Designing a minibinder against a cyanobacterial DUF433 protein

The target was a DUF433 domain-containing protein from Cyanobacteriota, with this sequence: MNKRTQLLEVIAALPEELVDQALNYVQMLQHPIQITPGVCGGQARIRNTRIPLWTLVSYRQQGAPDEELLANYPGLTAEDLSAAWHYYEQNPEQIDQEIAQDDLV

The starting design was an 88-residue minibinder: MSIEEKFDEAFSPERKKKLVKLMLRMGFDVESEEEAEKYLDEFLERAKEKIAEAAENGTKLGDMFESPEDQELWAIVLMILRKYEKEQ

Predicted structure:
């Protein structure tokens, strides 16, 4: 049994009092920017990928157009990038600090 | 300049040491700097092969994810390569 079929069976069997909570959790997993302790050092990432947001922002600041990013990260969508840029606009100091900590240049 | 030469210039020994420390801070599943360095060296060789293959065949860079850590390292490596290229 594949995991998608297994998930559907688990959801179908959920007690009614848990349905709203499960729906809210699933909707939160679809949020385009996630922060999870132990993943990407606890830094913001795109959905459930291991792609740190600060790397995308740094890449763009170097002049990369969205099309180049999408070509280099085939699992990302234009919507993902729009969400990333919006997150940066709301959290510029956080992301700027993460970029600056990388003394790789 | 060849792909090999670009990688050699972008990933100097000094820059690789810094990247190894970053890998440990970000929680890569490696137990030491030595283990992280070995993983990085093997990853960089795979990345060079994929980029050269894509450039020669006109194909897009593929997903290099053999593990979640490959996905994360790919993002960092691409950022560094572009940053180094822009500085030229």
């Amino acid at each position: 049994m594949n995991k998608r079929t297994q998930l559907l069976e688990v959801i179908a069997a959920l007690p009614e009092e848990l349905v709203d909570q499960a729906l809210n959790y699933v909707q939160m997993l679809q949020h385009p920017i996630q922060i999870t302790p132990g993943v990407c050092g606890g830094q913001a990432r795109i959905r459930n990928t291991r792609i740190p947001l600060w790397t995308l922002v740094s890449y763009r600041q170097q002049g990369a157009p969205d099309e180049e990013l999408l070509a280099n990260y085939p699992g990302l969508t234009a919507e993902d990038l729009s969400a990333a840029w919006h997150y940066y606009e709301q959290n510029p100091e956080q992301i700027d600090q993460e970029i600056a900590q990388d003394d790789l240049v | 300049m060849s792909i090999e030469e670009k990688f050699d210039e972008a990933f100097s020994p000094e820059r690789k040491k810094k990247l190894v420390k970053l890998m440990l801070r970000m929680g890569f599943d490696v137990e030491s700097e030595e283990e992280a360095e070995k993983y990085l060296d093997e990853f960089l060789e795979r990345a060079k092969e994929k980029i050269a293959e894509a450039a020669e065949n006109g194909t897009k860079l593929g997903d290099m994810f053999e593990s979640p850590e490959d996905q994360e390292l790919w993002a960092i490596v691409l950022m560094i390569l572009r940053k180094y290229e822009k500085e030229q």

The site on the target combined helical residues, including W54, T55, Y59, Q62, E68 and N72, with loops around C40, R50, Y73 and L104. The starting binder met it with helices 2 and 4. All structures and outcomes here were computed rather than measured, with each effect judged from how a predicted interface was rated. Every step was built on and compared with the best design so far, called the reference.

1. R to Y at position 25, in binder helix 2, ranked worse. The arginine had only grazed target G41 and Q101, and the tyrosine variant could not be placed reliably, so the contacts did not explain the loss.

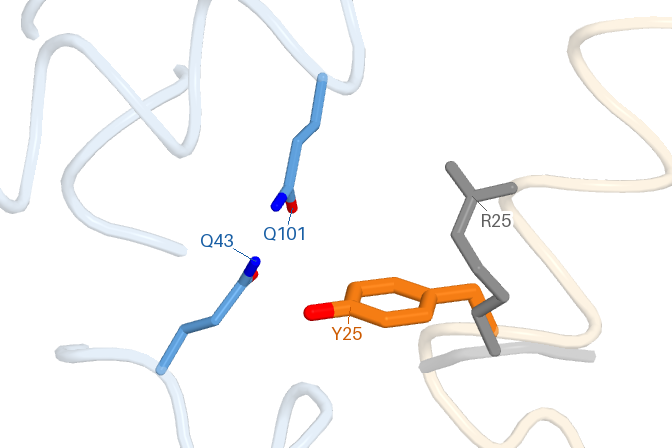
R to Y at position 25 near target Q43 and Q101, with the old side chain gray, the new one orange and target residues blue. Here and below, any dashes link polar atoms that lie close in one sampled model; the description keeps to bonds found in a majority of the models.

2. With Q to M at position 71, in helix 4, computed binding went down. The glutamine had rested against target T49 and hydrogen-bonded to the backbone of target R50. Methionine lacks the amide for that bond, a plausible cause, although there was no trustworthy pose to check it against.

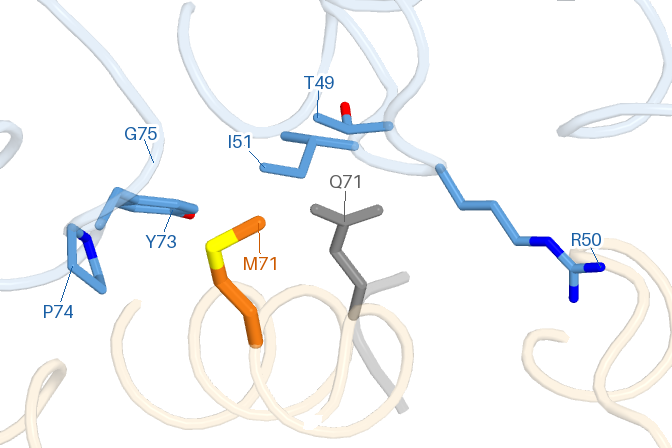
Q to M at position 71, with target T49, R50, I51 and Y73.

3. D to Y at position 63, in the loop before helix 4, was predicted to be neutral and was not kept. The ring packed against target P74, which the aspartate had only brushed. Elsewhere, contacts with target C40 and R50 passed between binder residues, so the added packing came with a rearrangement and no clear net gain.

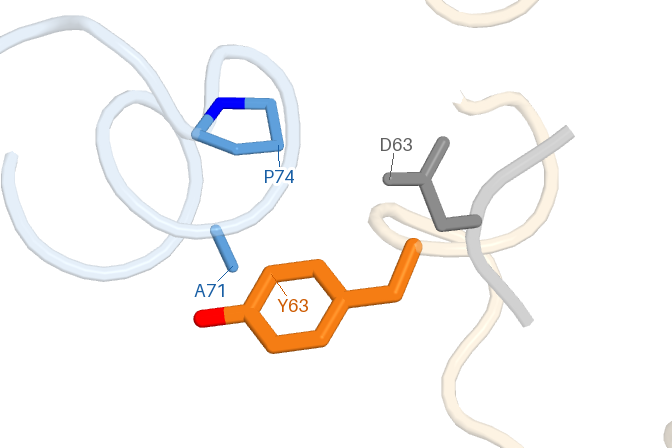
D to Y at position 63 near target A71 and P74, with the old binder overlaid on the new pose.

4. R to H at position 82, in helix 4, left the ranking about the same. Histidine stayed against target Y59 and Q62 and hydrogen-bonded to the latter, but gave up arginine's contact with target A64 and its salt bridge to target E68. That bridge therefore seemed dispensable. The starting design remained the reference.

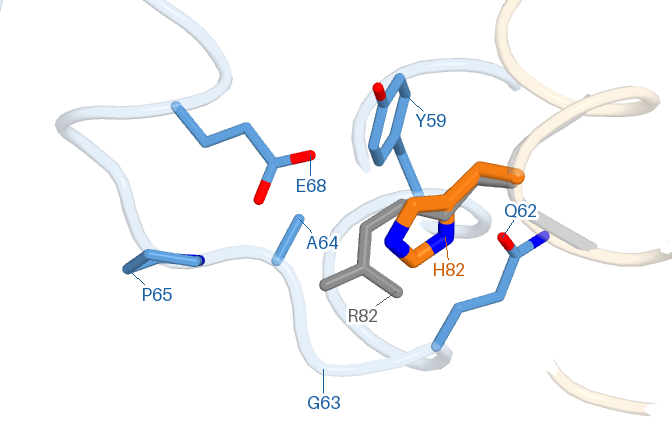
R to H at position 82 among target Y59, Q62, A64 and E68.

5. M to V at position 79, in helix 4, improved the modelled interface and was carried forward. Methionine had lain against target W54, T55 and S58, whereas valine touched target T55, Y59 and V105. The backbone hydrogen bond to target Q62 survived. A compact, less flexible hydrophobic side chain may have fitted better here, even though binder R15, W74 and A75 lost some contact with the target.

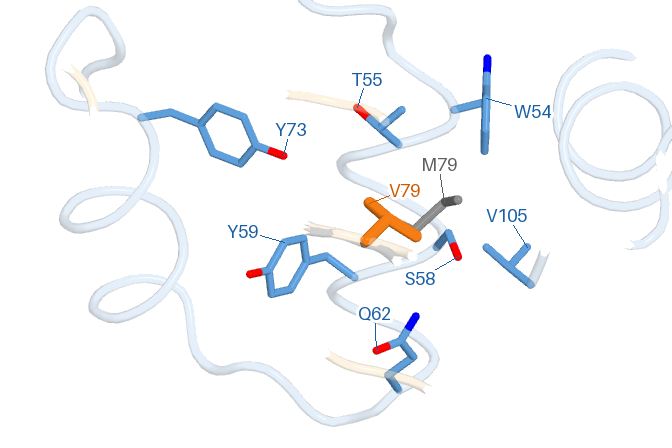
M to V at position 79, with target W54, T55, S58, Y59 and V105.

6. M to K at position 26, in helix 2, ranked better, giving a new reference. Methionine's packing against target C40 and G41 gave way to a hydrogen bond from lysine to target Q43, suggesting that this edge of the site suited a long side chain with a polar tip. Binder L22 also gained contact with target D102 and binder Q71 with target R50, while binder R25 lost a hydrogen bond to target Q101.

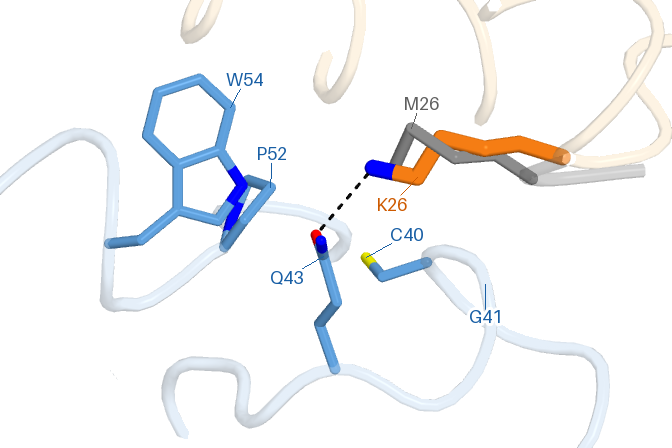
M to K at position 26 beside target C40, G41 and Q43.

7. K to N at position 18, F to M at position 65 and I to L at position 80 were together predicted to be deleterious. In helix 2, asparagine still touched target L104 but lost lysine's salt bridge and hydrogen bond to target D103, although binder K83 picked up a bridge to that aspartate. In the loop, methionine lost phenylalanine's contact with target P74. In helix 4, leucine met target L104 as isoleucine had. The first two substitutions looked the likelier causes, but this step could not separate them.

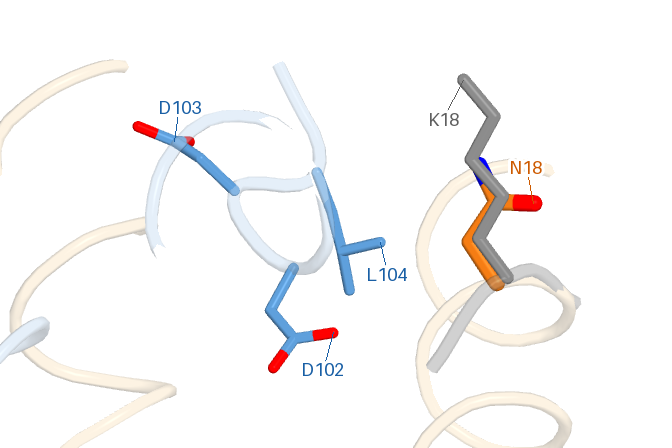
K to N at position 18, with target D102, D103 and L104.

8. After L to E at position 78, in helix 4, the modelled interface deteriorated. Leucine had nestled among target Y59, N72 and Y73. Glutamate hydrogen-bonded to target Y59 and N72 but lost target Y73, and binder W74 lost its bond to the target N72 backbone. The new bonds probably could not repay the cost of stripping water from a charge in this aromatic patch.

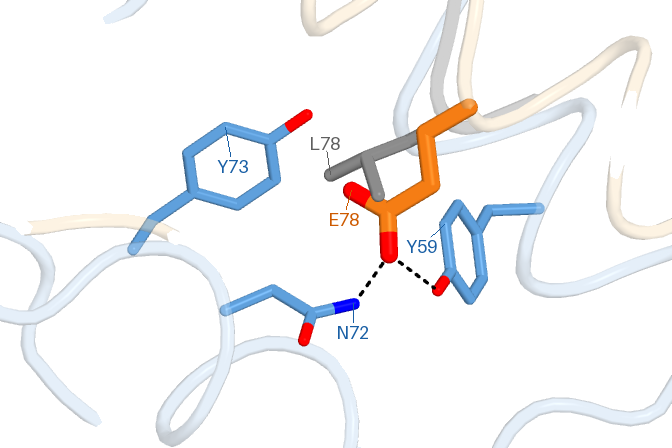
L to E at position 78 among target Y59, N72 and Y73.

9. D to F at position 63, M to F at position 64 and Q to E at position 71 sent computed binding up, and all three entered the reference. In the binder loop, F63 reached target P74, while position 64 had no consistent target contact before or after. Binder E71 kept the hydrogen bond to the target R50 backbone, touched target T49 and bonded through its own backbone to target Y73. Binder K60 and L61 also joined the interface, the latter making a backbone-to-backbone hydrogen bond with target A71. This closer seating of the loop may have outweighed losses such as the salt bridge from binder K18 to target D103, but no single substitution could be credited.

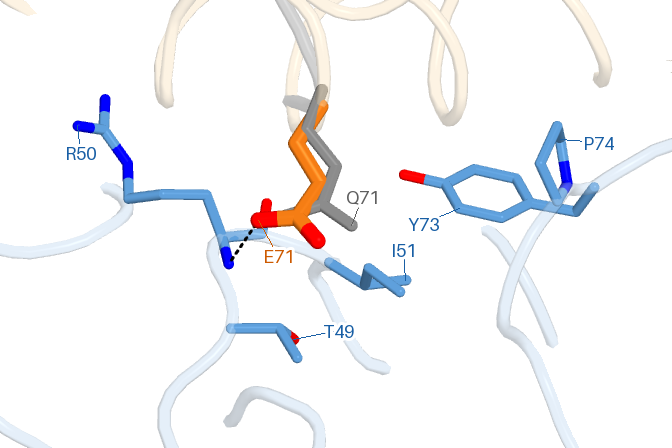
Q to E at position 71, with target T49, R50, I51 and Y73.

10. L to F at position 61, in the loop, ranked worse. Phenylalanine retained contact with target P74 but lost leucine's packing against target N72 and the backbone bond to target A71. Binder K60 also came away from target A71. The bulkier ring probably kept the loop from lying close enough for the backbones to pair.

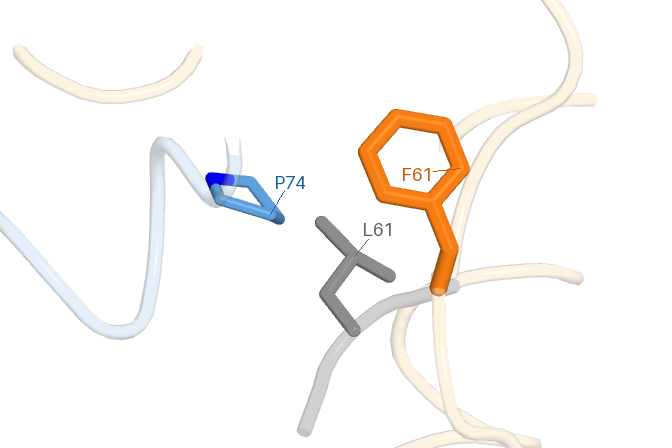
L to F at position 61 near target P74, with the old binder superimposed on the new pose.

11. Combining F to W at position 63, F to I at position 65 and E to D at position 71 made computed binding go down sharply. Tryptophan still met target P74, but isoleucine lost phenylalanine's packing against target Y73. Aspartate, a methylene shorter than glutamate, touched target I51 and lacked the hydrogen bonds to target R50 and Y73. Binder L61 lost its backbone pairing too. Any of these changes could have contributed.

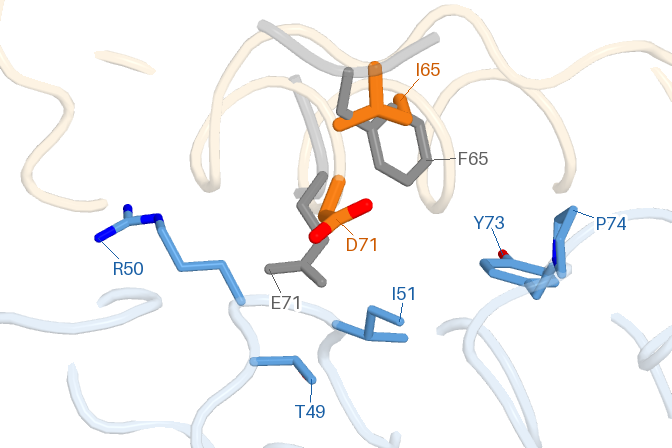
E to D at position 71 and F to I at position 65, with target R50, I51, Y73 and P74.

12. K to P at position 60, L to P at position 61 and E to D at position 71 ranked far worse as a set. Binder P60 still touched target A71, but binder P61 lost the backbone bond to it, consistent with proline having no amide hydrogen to donate. Binder D71 only skimmed target R50 and I51. Its presence in both this step and the previous one made it suspect, though it was not tested alone.

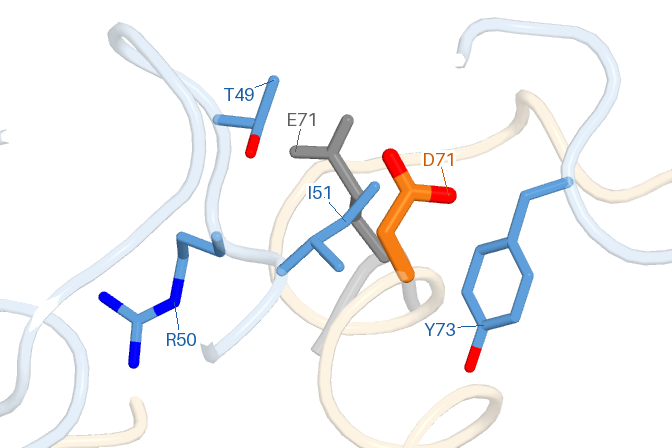
E to D at position 71 near target T49, R50, I51 and Y73.

13. F to E at position 65, in the loop, was predicted to be strongly deleterious. The ring's packing against target Y73 vanished, glutamate found no lasting partner, and binder L61 and F63 both lost target P74. The phenylalanine apparently helped hold the surrounding loop on this largely nonpolar surface, a job poorly suited to a carboxylate.

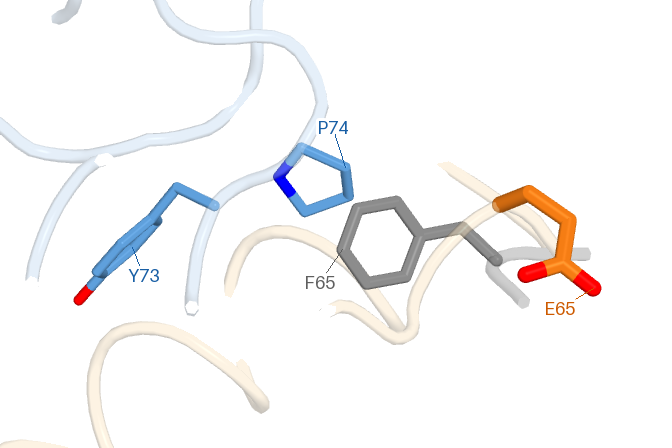
F to E at position 65 beside target Y73 and P74.

14. With W to S at position 74, in helix 4, the modelled interface deteriorated greatly. Tryptophan had both packed against target Y73 and hydrogen-bonded to the target N72 backbone, and the much smaller serine did neither. Binder L61 also lost its contacts, suggesting that the indole supported the neighbouring loop as well.

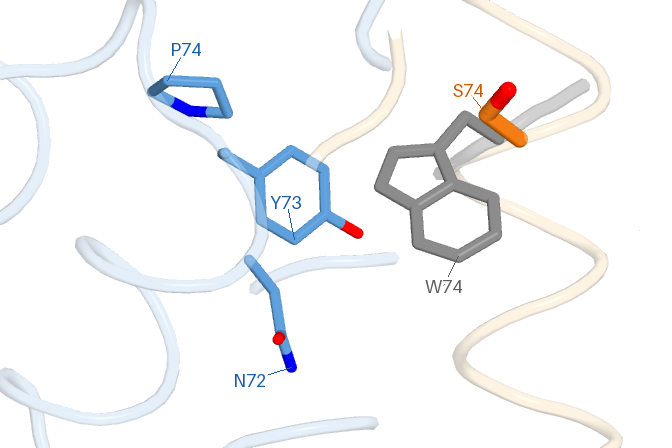
W to S at position 74, with target N72, Y73 and P74.

15. F to M at position 65, this time alone, lowered computed binding. Methionine lost target Y73 and made only glancing contact with target P74. The penalty was smaller than with glutamate, perhaps because a nonpolar chain let the rest of the loop stay seated even though it could not replace the ring.

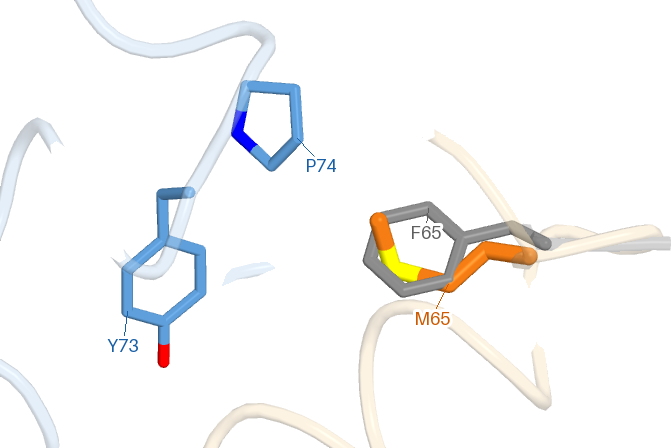
F to M at position 65 beside target Y73 and P74.

16. P to I at position 68, early in helix 4, ranked far worse. Both residues packed against target R50. Binder E72 gained a backbone bond to that arginine and binder V79 lost its bond to target Q62, which hardly explained so large a drop. Proline's rigid backbone may have helped set the start of the helix.

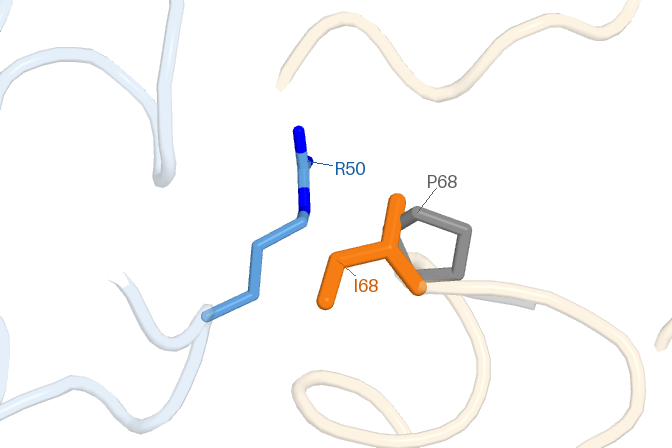
P to I at position 68 next to target R50.

The best design was the reference from step 9, which ranked far better than the start and had a confidently predicted interface. It carried M to K at position 26, D to F at position 63, M to F at position 64, Q to E at position 71 and M to V at position 79.

Its sequence was: MSIEEKFDEAFSPERKKKLVKLMLRKGFDVESEEEAEKYLDEFLERAKEKIAEAAENGTKLGFFFESPEDEELWAIVLVILRKYEKEQ

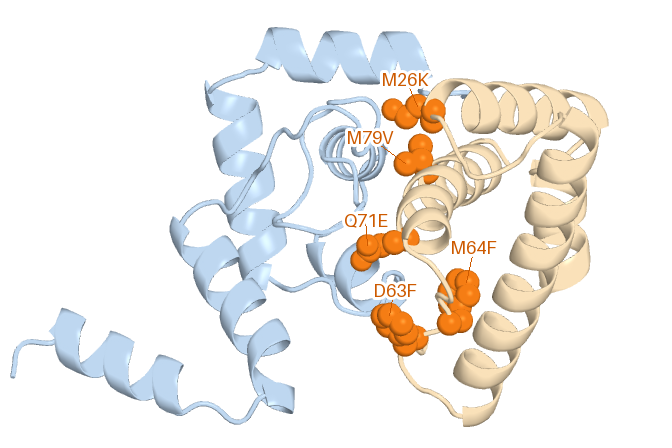
The final complex, with the target pale blue, the binder pale orange and side chains that differ from the start as orange spheres.

Overall, the predictions favored nonpolar cover for target Y59, Y73 and P74, supplied by helix 4 and the loop before it. On the binder, that meant tryptophan at 74, leucine at 78, a compact valine at 79, phenylalanine at 65 and a leucine at 61 whose backbone could pair with target A71. Phenylalanines at 63 and 64 were favored only as part of a combination, and tyrosine alone at 63 was neutral.

Around target R50, the predictions favored proline at binder position 68 and a polar side chain of glutamate or glutamine length at 71. In helix 2 they preferred arginine at 25 and lysine at 26, which in the final model both formed salt bridges with target D102. Binder position 82 accepted arginine or histidine. The substitutions to avoid were an acidic residue at 65 or 78, loss of the ring at 65 or 74, phenylalanine at 61, isoleucine at 68, tyrosine at 25 and methionine at 71. Aspartate at 71 and prolines at 60 and 61 also looked unfavorable, though that evidence came only from combined substitutions.